# Design review: a minibinder for a Mortierellaceae phosphatase domain

The starting design was a helical minibinder of 84 residues that could not be placed reliably on its target, a phosphotyrosine protein phosphatase I domain-containing protein from Mortierellaceae. Binding was never measured; every structure and outcome here was computed.

Starting binder: QIKLSKKQIKLLKNFYRKMNRDYRKYQKGEIKVNQKKLAKDIKDFAKEMGVKDYSDKEINSKSVDELFFNLNEVFEPLEEYRDQ

Target: MSSIMFACINNTGRSQMAVAFFNRHKTNPAIKGISAGTNPATEVHPVVHDIILEVGIGLTNIIPVKLTAELAQTVSTIVTMGCGEMCPFIPSVKILDWVVTDPKNKPVEVARVIRDEIEQRIKDFVAENHNCG

Predicted structure:
């Protein structure tokens, strides 16, 4: 059993979009995506909630969670998006860093571009990782 | 609660940045890490920050992987200062 974690600082934007698309596009039902933040906020960013709903994914009732060493030990891989320097040191866990623009305080049109870029990165990731892990 | 001086906060930020950089390179196989130097650096840093005074037996017995994992224990009580 393995899980893949998507992480950013606040767990309100990039990591929430990435995990949503990963769980939509993964082909192996035994693998699941989870998400966390190194300094989580209290709720998913409203703009992110809205633009992900536009593509048919609901983020209702999702609460950002802290990326602790305990949680990090439960996954095989952490994909970091702007928080790699704050990620716990877990030698058994592979770290992949994705350079992804933070959608916070961007116009909604820009946030949609970022959303679509993340989805494409996820599709490529799923295709490149035979059976998603 | 651990209270840090401005000098200690600067040392924390520099050490944290260096450990993160070295760890990522080590994980990728881009560098080799000297176990004895890493153990000494962690011990000295943890004592300087007032987090823990590791014994030599404890810290020198850890592999490089275990030493990097040990950084979580060292940095956790200092987390609030890393963002200053």
């Amino acid at each position: 059993m393995s899980s893949i974690m998507f992480a950013c600082i606040n767990n309100t934007g990039r990591s929430q979009m990435a995990v949503a698309f990963f769980n939509r596009h993964k082909t192996n039902p035994a693998i699941k995506g989870i998400s966390a933040g190194t300094n989580p906020a209290t709720e998913v960013h409203p703009v992110v909630h809205d633009i992900i709903l536009e593509v048919g994914i609901g983020l209702t009732n999702i609460i950002p969670v802290k990326l602790t060493a305990e949680l990090a030990q439960t996954v095989s891989t952490i994909v970091t998006m702007g928080c790699g320097e704050m990620c716990p040191f877990i030698p058994s866990v592979k770290i992949l860093d994705w350079v992804v623009t933070d959608p916070k305080n961007k116009p909604v049109e820009v946030a949609r571009v970022i959303r679509d870029e993340i989805e494409q990165r996820i599709k490529d990731f799923v295709a490149e990782n035979h059976n998603c892990g | 609660q651990i209270k840090l001086s401005k000098k200690q906060i600067k040392l924390l930020k520099n050490f944290y940045r260096k450990m993160n950089r070295d760890y990522r390179k080590y994980q990728k196989g881009e560098i080799k890490v000297n176990q004895k130097k890493l153990a000494k650096d962690i011990k000295d840093f943890a004592k300087e920050m007032g987090v823990k005074d590791y014994s030599d037996k404890e810290i020198n017995s850890k592999s490089v992987d275990e030493l990097f994992f040990n950084l979580n224990e060292v940095f956790e009580p200092l987390e609030e200062y890393r963002d200053q």

Each mutant was built on and compared with the reference, the best design up to that point.

## The binder's C-terminal end and helices

The substitution p.Asp83Glu lengthened an acidic side chain in the binder's terminal loop, where Asp83 had no assignable contacts. In simulations of the complex, the mutant bound about as favorably as the reference. Its position remained uncertain, suggesting that the same charge on a longer arm offered little, and it was set aside.

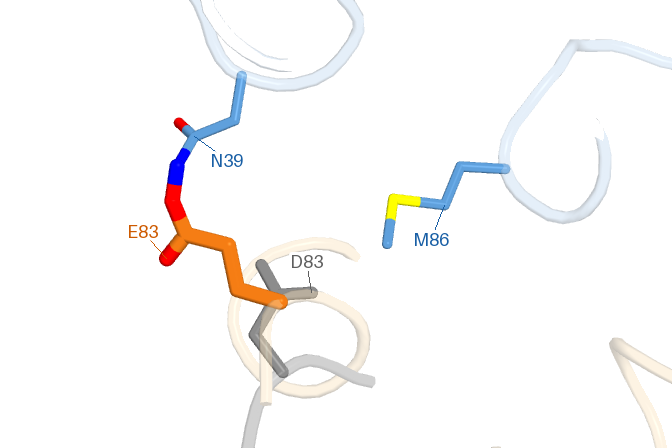
Binder p.Asp83Glu near target Asn39 and Met86, with the old side chain gray, the new one orange and target residues blue. In every panel, a dashed line is a polar contact in that particular model; some don't hold up in repeat predictions, and the text doesn't count them.

The pair p.Asn20Ser/p.Asn72Val replaced asparagines in helices 1 and 4, neither with a defined partner. It seemed to hurt predicted binding and was dropped. With the complex still unsettled, no contacts explained the decline.

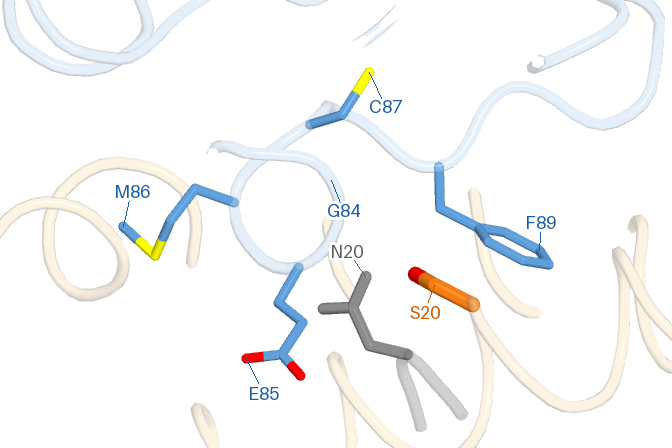
Binder p.Asn20Ser near target Gly84, Glu85, Met86, Cys87 and Phe89.

In p.Arg82Phe/p.Asp83Tyr, aromatic rings replaced two charged residues without reliable contacts, at the end of helix 4 and in the following loop. The pair strengthened predicted binding and became the reference. The binder now docked confidently: its Phe82 lay against target Glu85 and Met86, while its Tyr83 touched target Asn39 and hydrogen-bonded to the Thr38 backbone. The rings probably supplied useful packing surface, though neither could be credited alone.

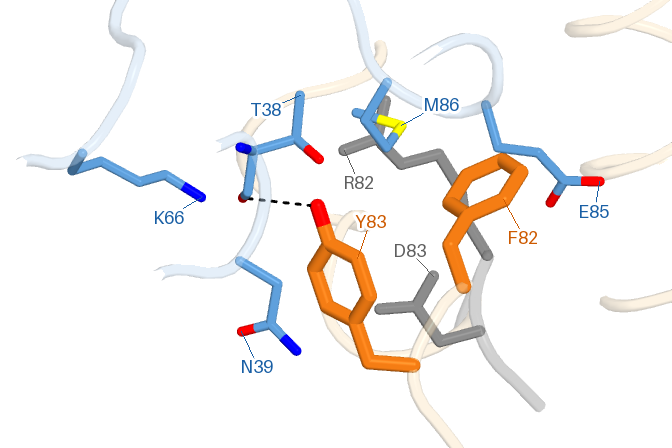
Binder p.Arg82Phe/p.Asp83Tyr with target Thr38, Asn39, Lys66, Glu85 and Met86.

## Around target Phe89 and Pro91

In helix 4, p.Asp65Leu made a hydrophobic residue of an aspartate that rested on target Pro91. With this substitution, the target was predicted to find the binder a far looser partner. No dependable pose survived. The site may have needed a charged group facing solvent, despite its nonpolar neighbor.

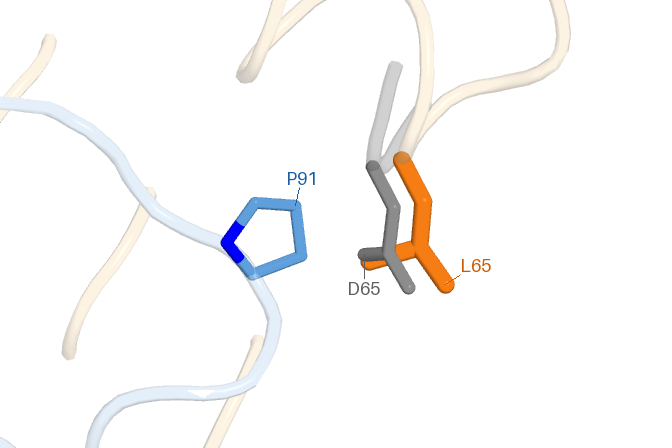
Binder p.Asp65Leu beside target Pro91.

The mutant p.Phe69Val/p.Asn72Trp shrank one helix 4 residue and enlarged another. Binder Phe69 had touched target Gln73, Ile90 and Pro91; binder Asn72 had fitted against target Ala69, Pro88 and Phe89, hydrogen-bonding to the Phe89 backbone. In simulations, the mutant bound far less favorably than the reference and lost its defined placement. Tryptophan plausibly crowded a snug polar site, although the pair did not isolate that effect.

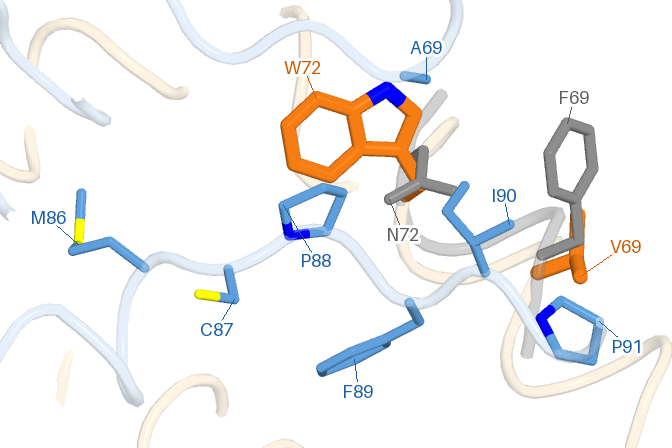
Binder p.Phe69Val/p.Asn72Trp with target Ala69 and Met86 through Pro91.

In helix 1, p.Tyr23Phe removed the hydroxyl from a residue that contacted target Phe89 and Pro91 and hydrogen-bonded to the Ile90 backbone. This seemed to help predicted binding greatly, and the mutant became the reference. The new ring lay against target Phe89, Ile90 and Pro91. Binder Gln27 gained a hydrogen bond to the target's Pro91 backbone, and binder Tyr83 added packing with target Thr38 and Met86. The hydroxyl may have cost more to bury in this nonpolar patch than its bond repaid.

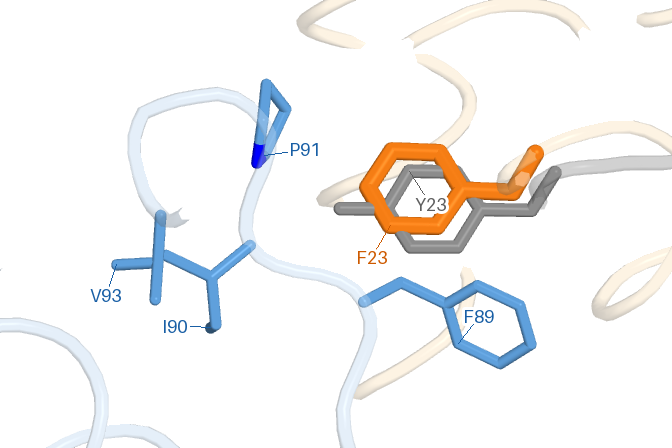
Binder p.Tyr23Phe with target Phe89, Ile90, Pro91 and Val93.

The pair p.Asn20Glu/p.Asp65Asn added a negative charge where the binder touched target Phe89 and removed one where it touched target Pro91. It sharply weakened predicted binding, leaving the pose uncertain. Glutamate might have been repelled by target Glu85, or the binder might have needed its Asp65 carboxylate, as the leucine mutant also suggested.

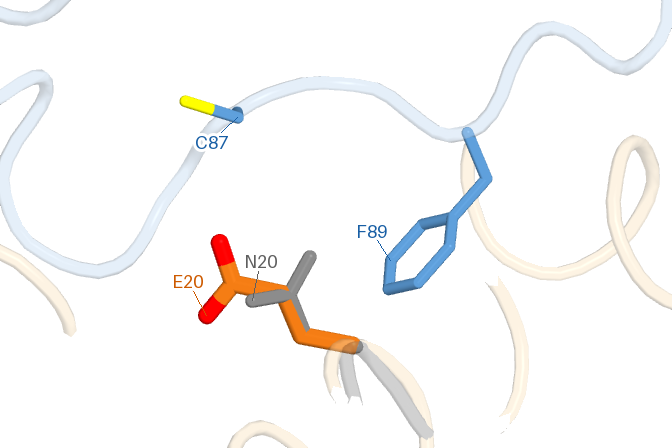
Binder p.Asn20Glu, overlaid on the earlier design's pose, with target Cys87 and Phe89.

On its own, p.Asn20Val put a branched, nonpolar side chain in place of the amide beside target Phe89. The target was expected to find this binder a looser partner. Valine kept that contact, but binder Arg24 lost its salt bridge to target Asp97. Valine's modest helix propensity or lack of polarity may have shifted helix 1, and asparagine was retained.

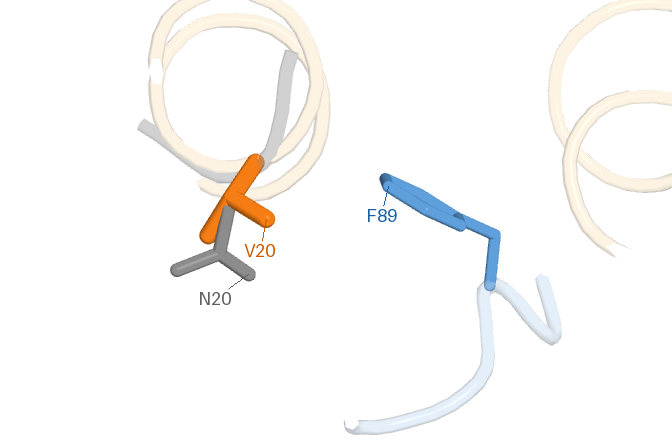
Binder p.Asn20Val beside target Phe89.

## The aromatic residues of helix 4 and the terminal loop

The mutant p.Phe69Leu/p.Tyr83Asn removed two binder rings. Phe69 had contacted target Gln73, Ile90 and Pro91, while Tyr83 had hydrogen-bonded to target Thr38 and lain against Thr38, Asn39 and Met86. Simulated binding was about as favorable as the reference's. Leucine kept the Ile90 and Pro91 contacts, asparagine touched Asn39 and bonded to the target's Glu85 backbone, and binder Phe68 reached target Phe89. These gains may have offset the losses; neither substitution was kept.

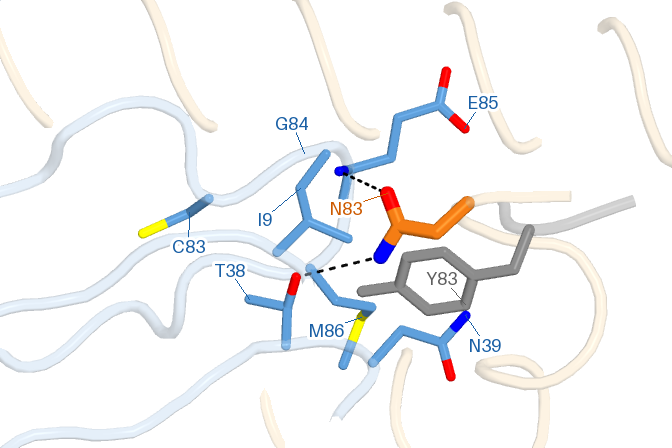
Binder p.Tyr83Asn with target residues including Thr38, Asn39, Glu85 and Met86.

Next, p.Phe69Val alone trimmed the side chain facing target Gln73, Ile90 and Pro91. It seemed not to matter for predicted binding. Valine reached only Pro91, while binder Phe68 again met target Phe89, perhaps compensating. This pointed to tryptophan as the problem in p.Phe69Val/p.Asn72Trp, although the reference had changed since then.

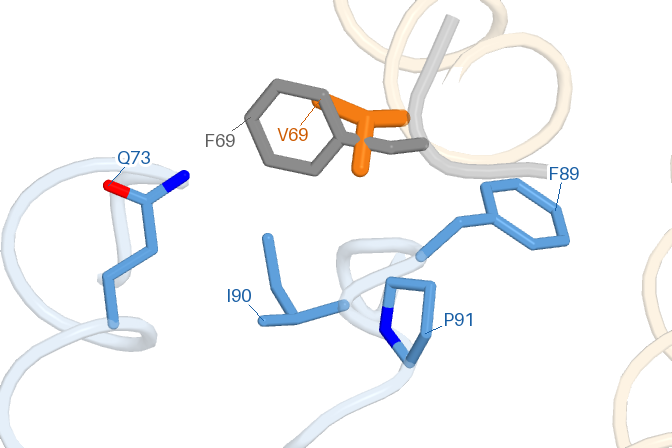
Binder p.Phe69Val with target Gln73, Phe89, Ile90 and Pro91.

The substitution p.Phe82Trp enlarged the ring lying on target Glu85 and Met86. It left predicted binding essentially unchanged, and phenylalanine stayed. Tryptophan held both contacts and added a hydrogen bond to Glu85, but binder Glu79 lost touch with target Met86, possibly an even trade.

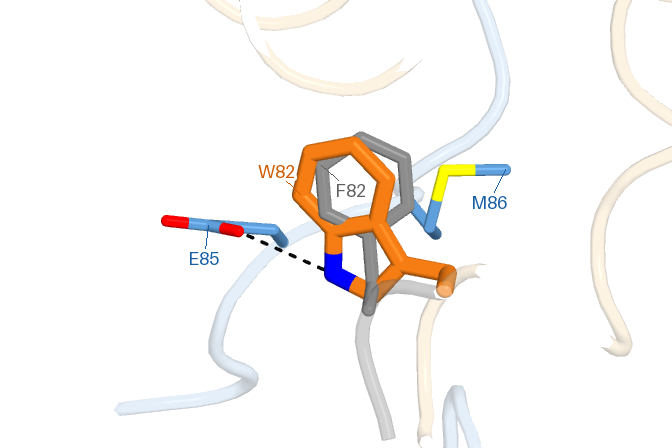
Binder p.Phe82Trp with target Glu85 and Met86.

## The target backbone from Gly84 to Cys87

In helix 1, p.Tyr16Arg replaced a residue that hydrogen-bonded to the backbone of target Glu85 and Cys87 and leaned on Glu85, Met86 and Phe89. With arginine installed, the target was predicted to find the binder a tighter partner, and this became the reference. Arginine bonded to the backbone of target Glu85, Met86 and Cys87 while still touching Met86 and Phe89. Its several hydrogen-bond donors probably suited this run of carbonyls. Binder Asn20 and Arg24 gained bonds to the target backbone at Glu85 and Gly84, respectively. These gains apparently outweighed the loss of the Arg24 salt bridge to target Asp97 and of packing by binder Phe75 and Glu79 against target Met86.

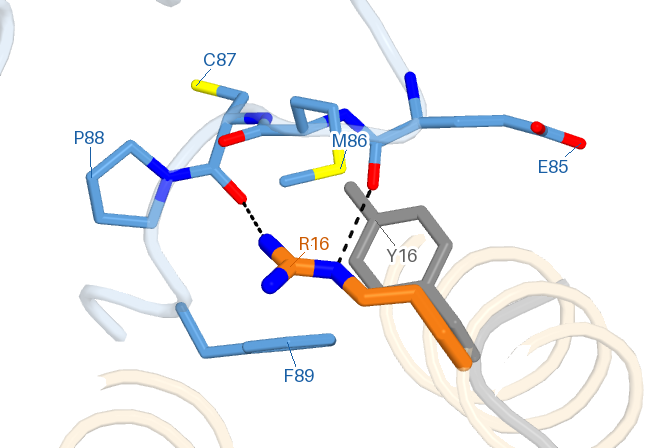
Binder p.Tyr16Arg with target Glu85 through Phe89.

The pair p.Asn20Ser/p.Phe68Tyr shortened binder Asn20, which touched target Glu85 and Phe89 and bonded to the Glu85 backbone, and added a hydroxyl to a helix 4 ring that only grazed Phe89. It appeared to make no difference to predicted binding. Serine kept the packing without the hydrogen bond, suggesting that bond was dispensable. Binder Arg17 gained packing against target Glu85, while binder Asn72 lost contact with target Pro88.

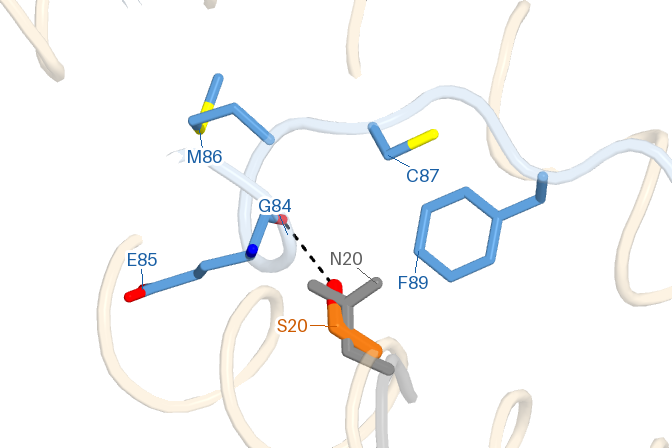
Binder p.Asn20Ser with target Gly84 through Cys87 and Phe89.

In p.Arg16Leu/p.Glu79His, the binder gave up the arginine bonded to the target's Glu85–Cys87 backbone and a helix 4 glutamate paired with target Lys66. The substitutions weakened predicted binding. Leucine touched only target Phe89, and histidine bonded to the target's Thr38 backbone. Leucine's inability to donate side-chain hydrogen bonds was a likely cause, though the missing salt bridge could also have contributed.

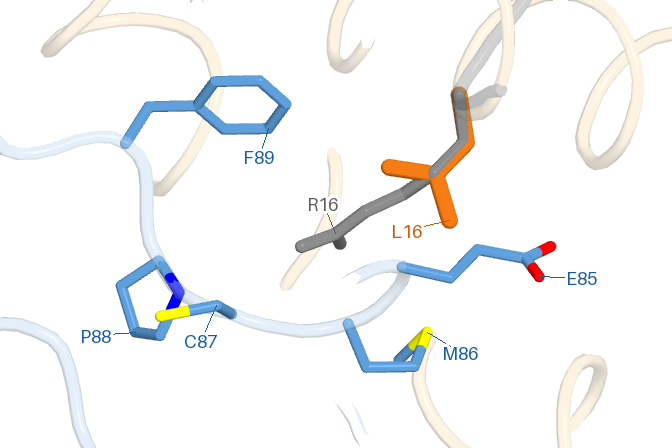
Binder p.Arg16Leu with target Glu85 through Phe89.

The mutant p.Asn20His/p.Phe82Ser enlarged the residue beside target Glu85 and Phe89 and removed the ring on target Met86. In simulations it bound about as favorably as the reference, which stood. Histidine bonded to the backbone of target Gly84, Glu85 and Cys87, while binder Arg16 lost its bond to Cys87; serine still touched Met86. The histidine and arginine may have competed for the same backbone, or a gain at one site may have masked a loss at the other.

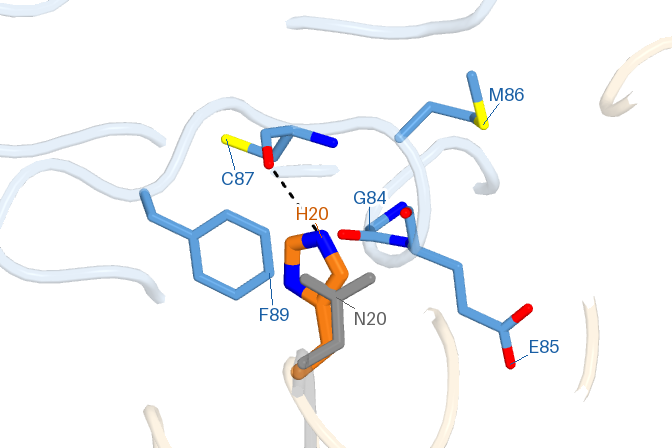
Binder p.Asn20His with target Gly84 through Cys87 and Phe89.

## Target side chains Phe89, Glu85 and Gln73

The pair p.Leu71Arg/p.Tyr83Asn changed a helix 4 leucine resting against target Phe89 and the loop tyrosine contacting target Thr38, Asn39 and Met86. The target was predicted to find this binder a much looser partner, and no reliable pose remained. Because p.Tyr83Asn had been tolerated in another combination, a charge introduced beside the Phe89 ring was the likelier cause.

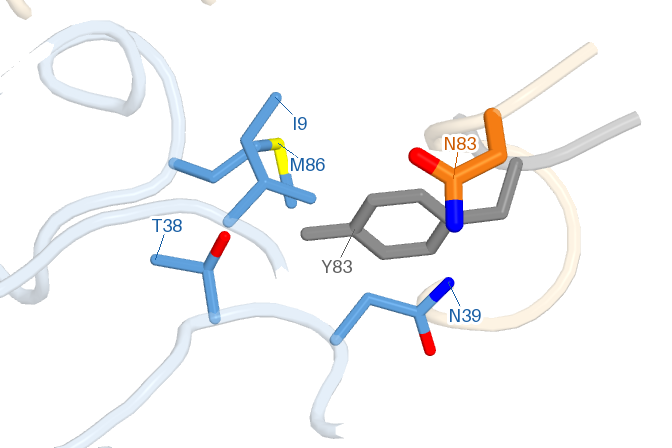
Binder p.Tyr83Asn, overlaid on the earlier design's pose, with target Ile9, Thr38, Asn39 and Met86.

In helix 1, p.Arg17Lys exchanged one positive residue for another at a salt bridge with target Glu85. The simulated mutant bound about as favorably as the reference. Lysine scarcely reached Glu85, so the bridge probably contributed little, as is common for exposed ion pairs.

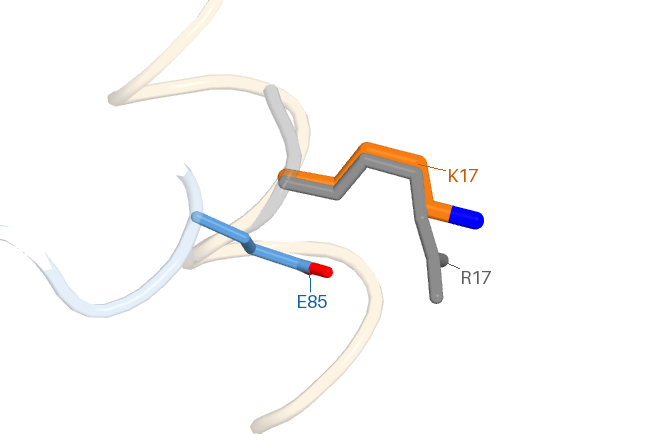
Binder p.Arg17Lys beside target Glu85.

The substitution p.Phe69Tyr added a hydroxyl to the ring against target Gln73, Ile90 and Pro91. It seemed not to affect predicted binding. Tyrosine kept those contacts and hydrogen-bonded to Gln73, and binder Arg24 regained its salt bridge with target Asp97. These polar contacts may merely have replaced interactions with water.

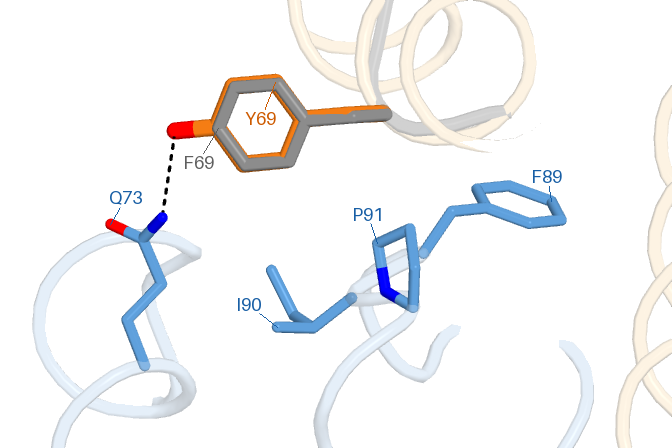
Binder p.Phe69Tyr with target Gln73, Phe89, Ile90 and Pro91.

## The whole interface

The best design carried p.Tyr16Arg/p.Tyr23Phe/p.Arg82Phe/p.Asp83Tyr. It ranked far above the start in predicted binding and had a confidently modelled interface, formed mainly by helices 1 and 4.

Final binder: QIKLSKKQIKLLKNFRRKMNRDFRKYQKGEIKVNQKKLAKDIKDFAKEMGVKDYSDKEINSKSVDELFFNLNEVFEPLEEYFYQ

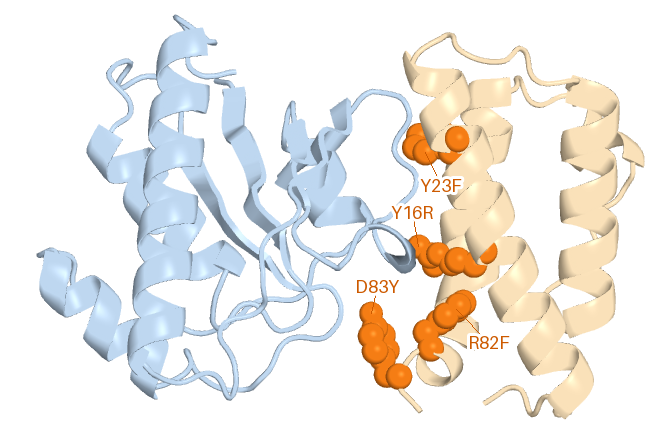
The final complex, with the target pale blue, the binder pale orange and side chains differing from the start as orange spheres.

The predictions favored a binder that surrounded target Phe89 with nonpolar side chains and offered hydrogen bonds to the neighboring loop backbone. Binder Met19, Phe23, Leu71 and Phe75 supplied the packing, with phenylalanine strongly preferred over tyrosine at position 23. Arginine was favored at binder position 16, and binder Asn20, Arg24, Gln27 and Asn72 made further backbone bonds. Aromatic residues at binder positions 82 and 83 together improved on the charged originals, although each could become small and polar in certain combinations.

Binder position 69 accepted valine, leucine or tyrosine, position 17 accepted lysine, and position 20 accepted serine or histidine in paired substitutions. Extra hydrogen bonds did not by themselves improve predicted binding. The predictions disfavored valine at binder position 20 and leucine at 65. On the less direct evidence of paired substitutions, they also argued for keeping Asp65 and avoiding leucine at 16, an acid at 20, a positive charge at 71 and bulk at 72.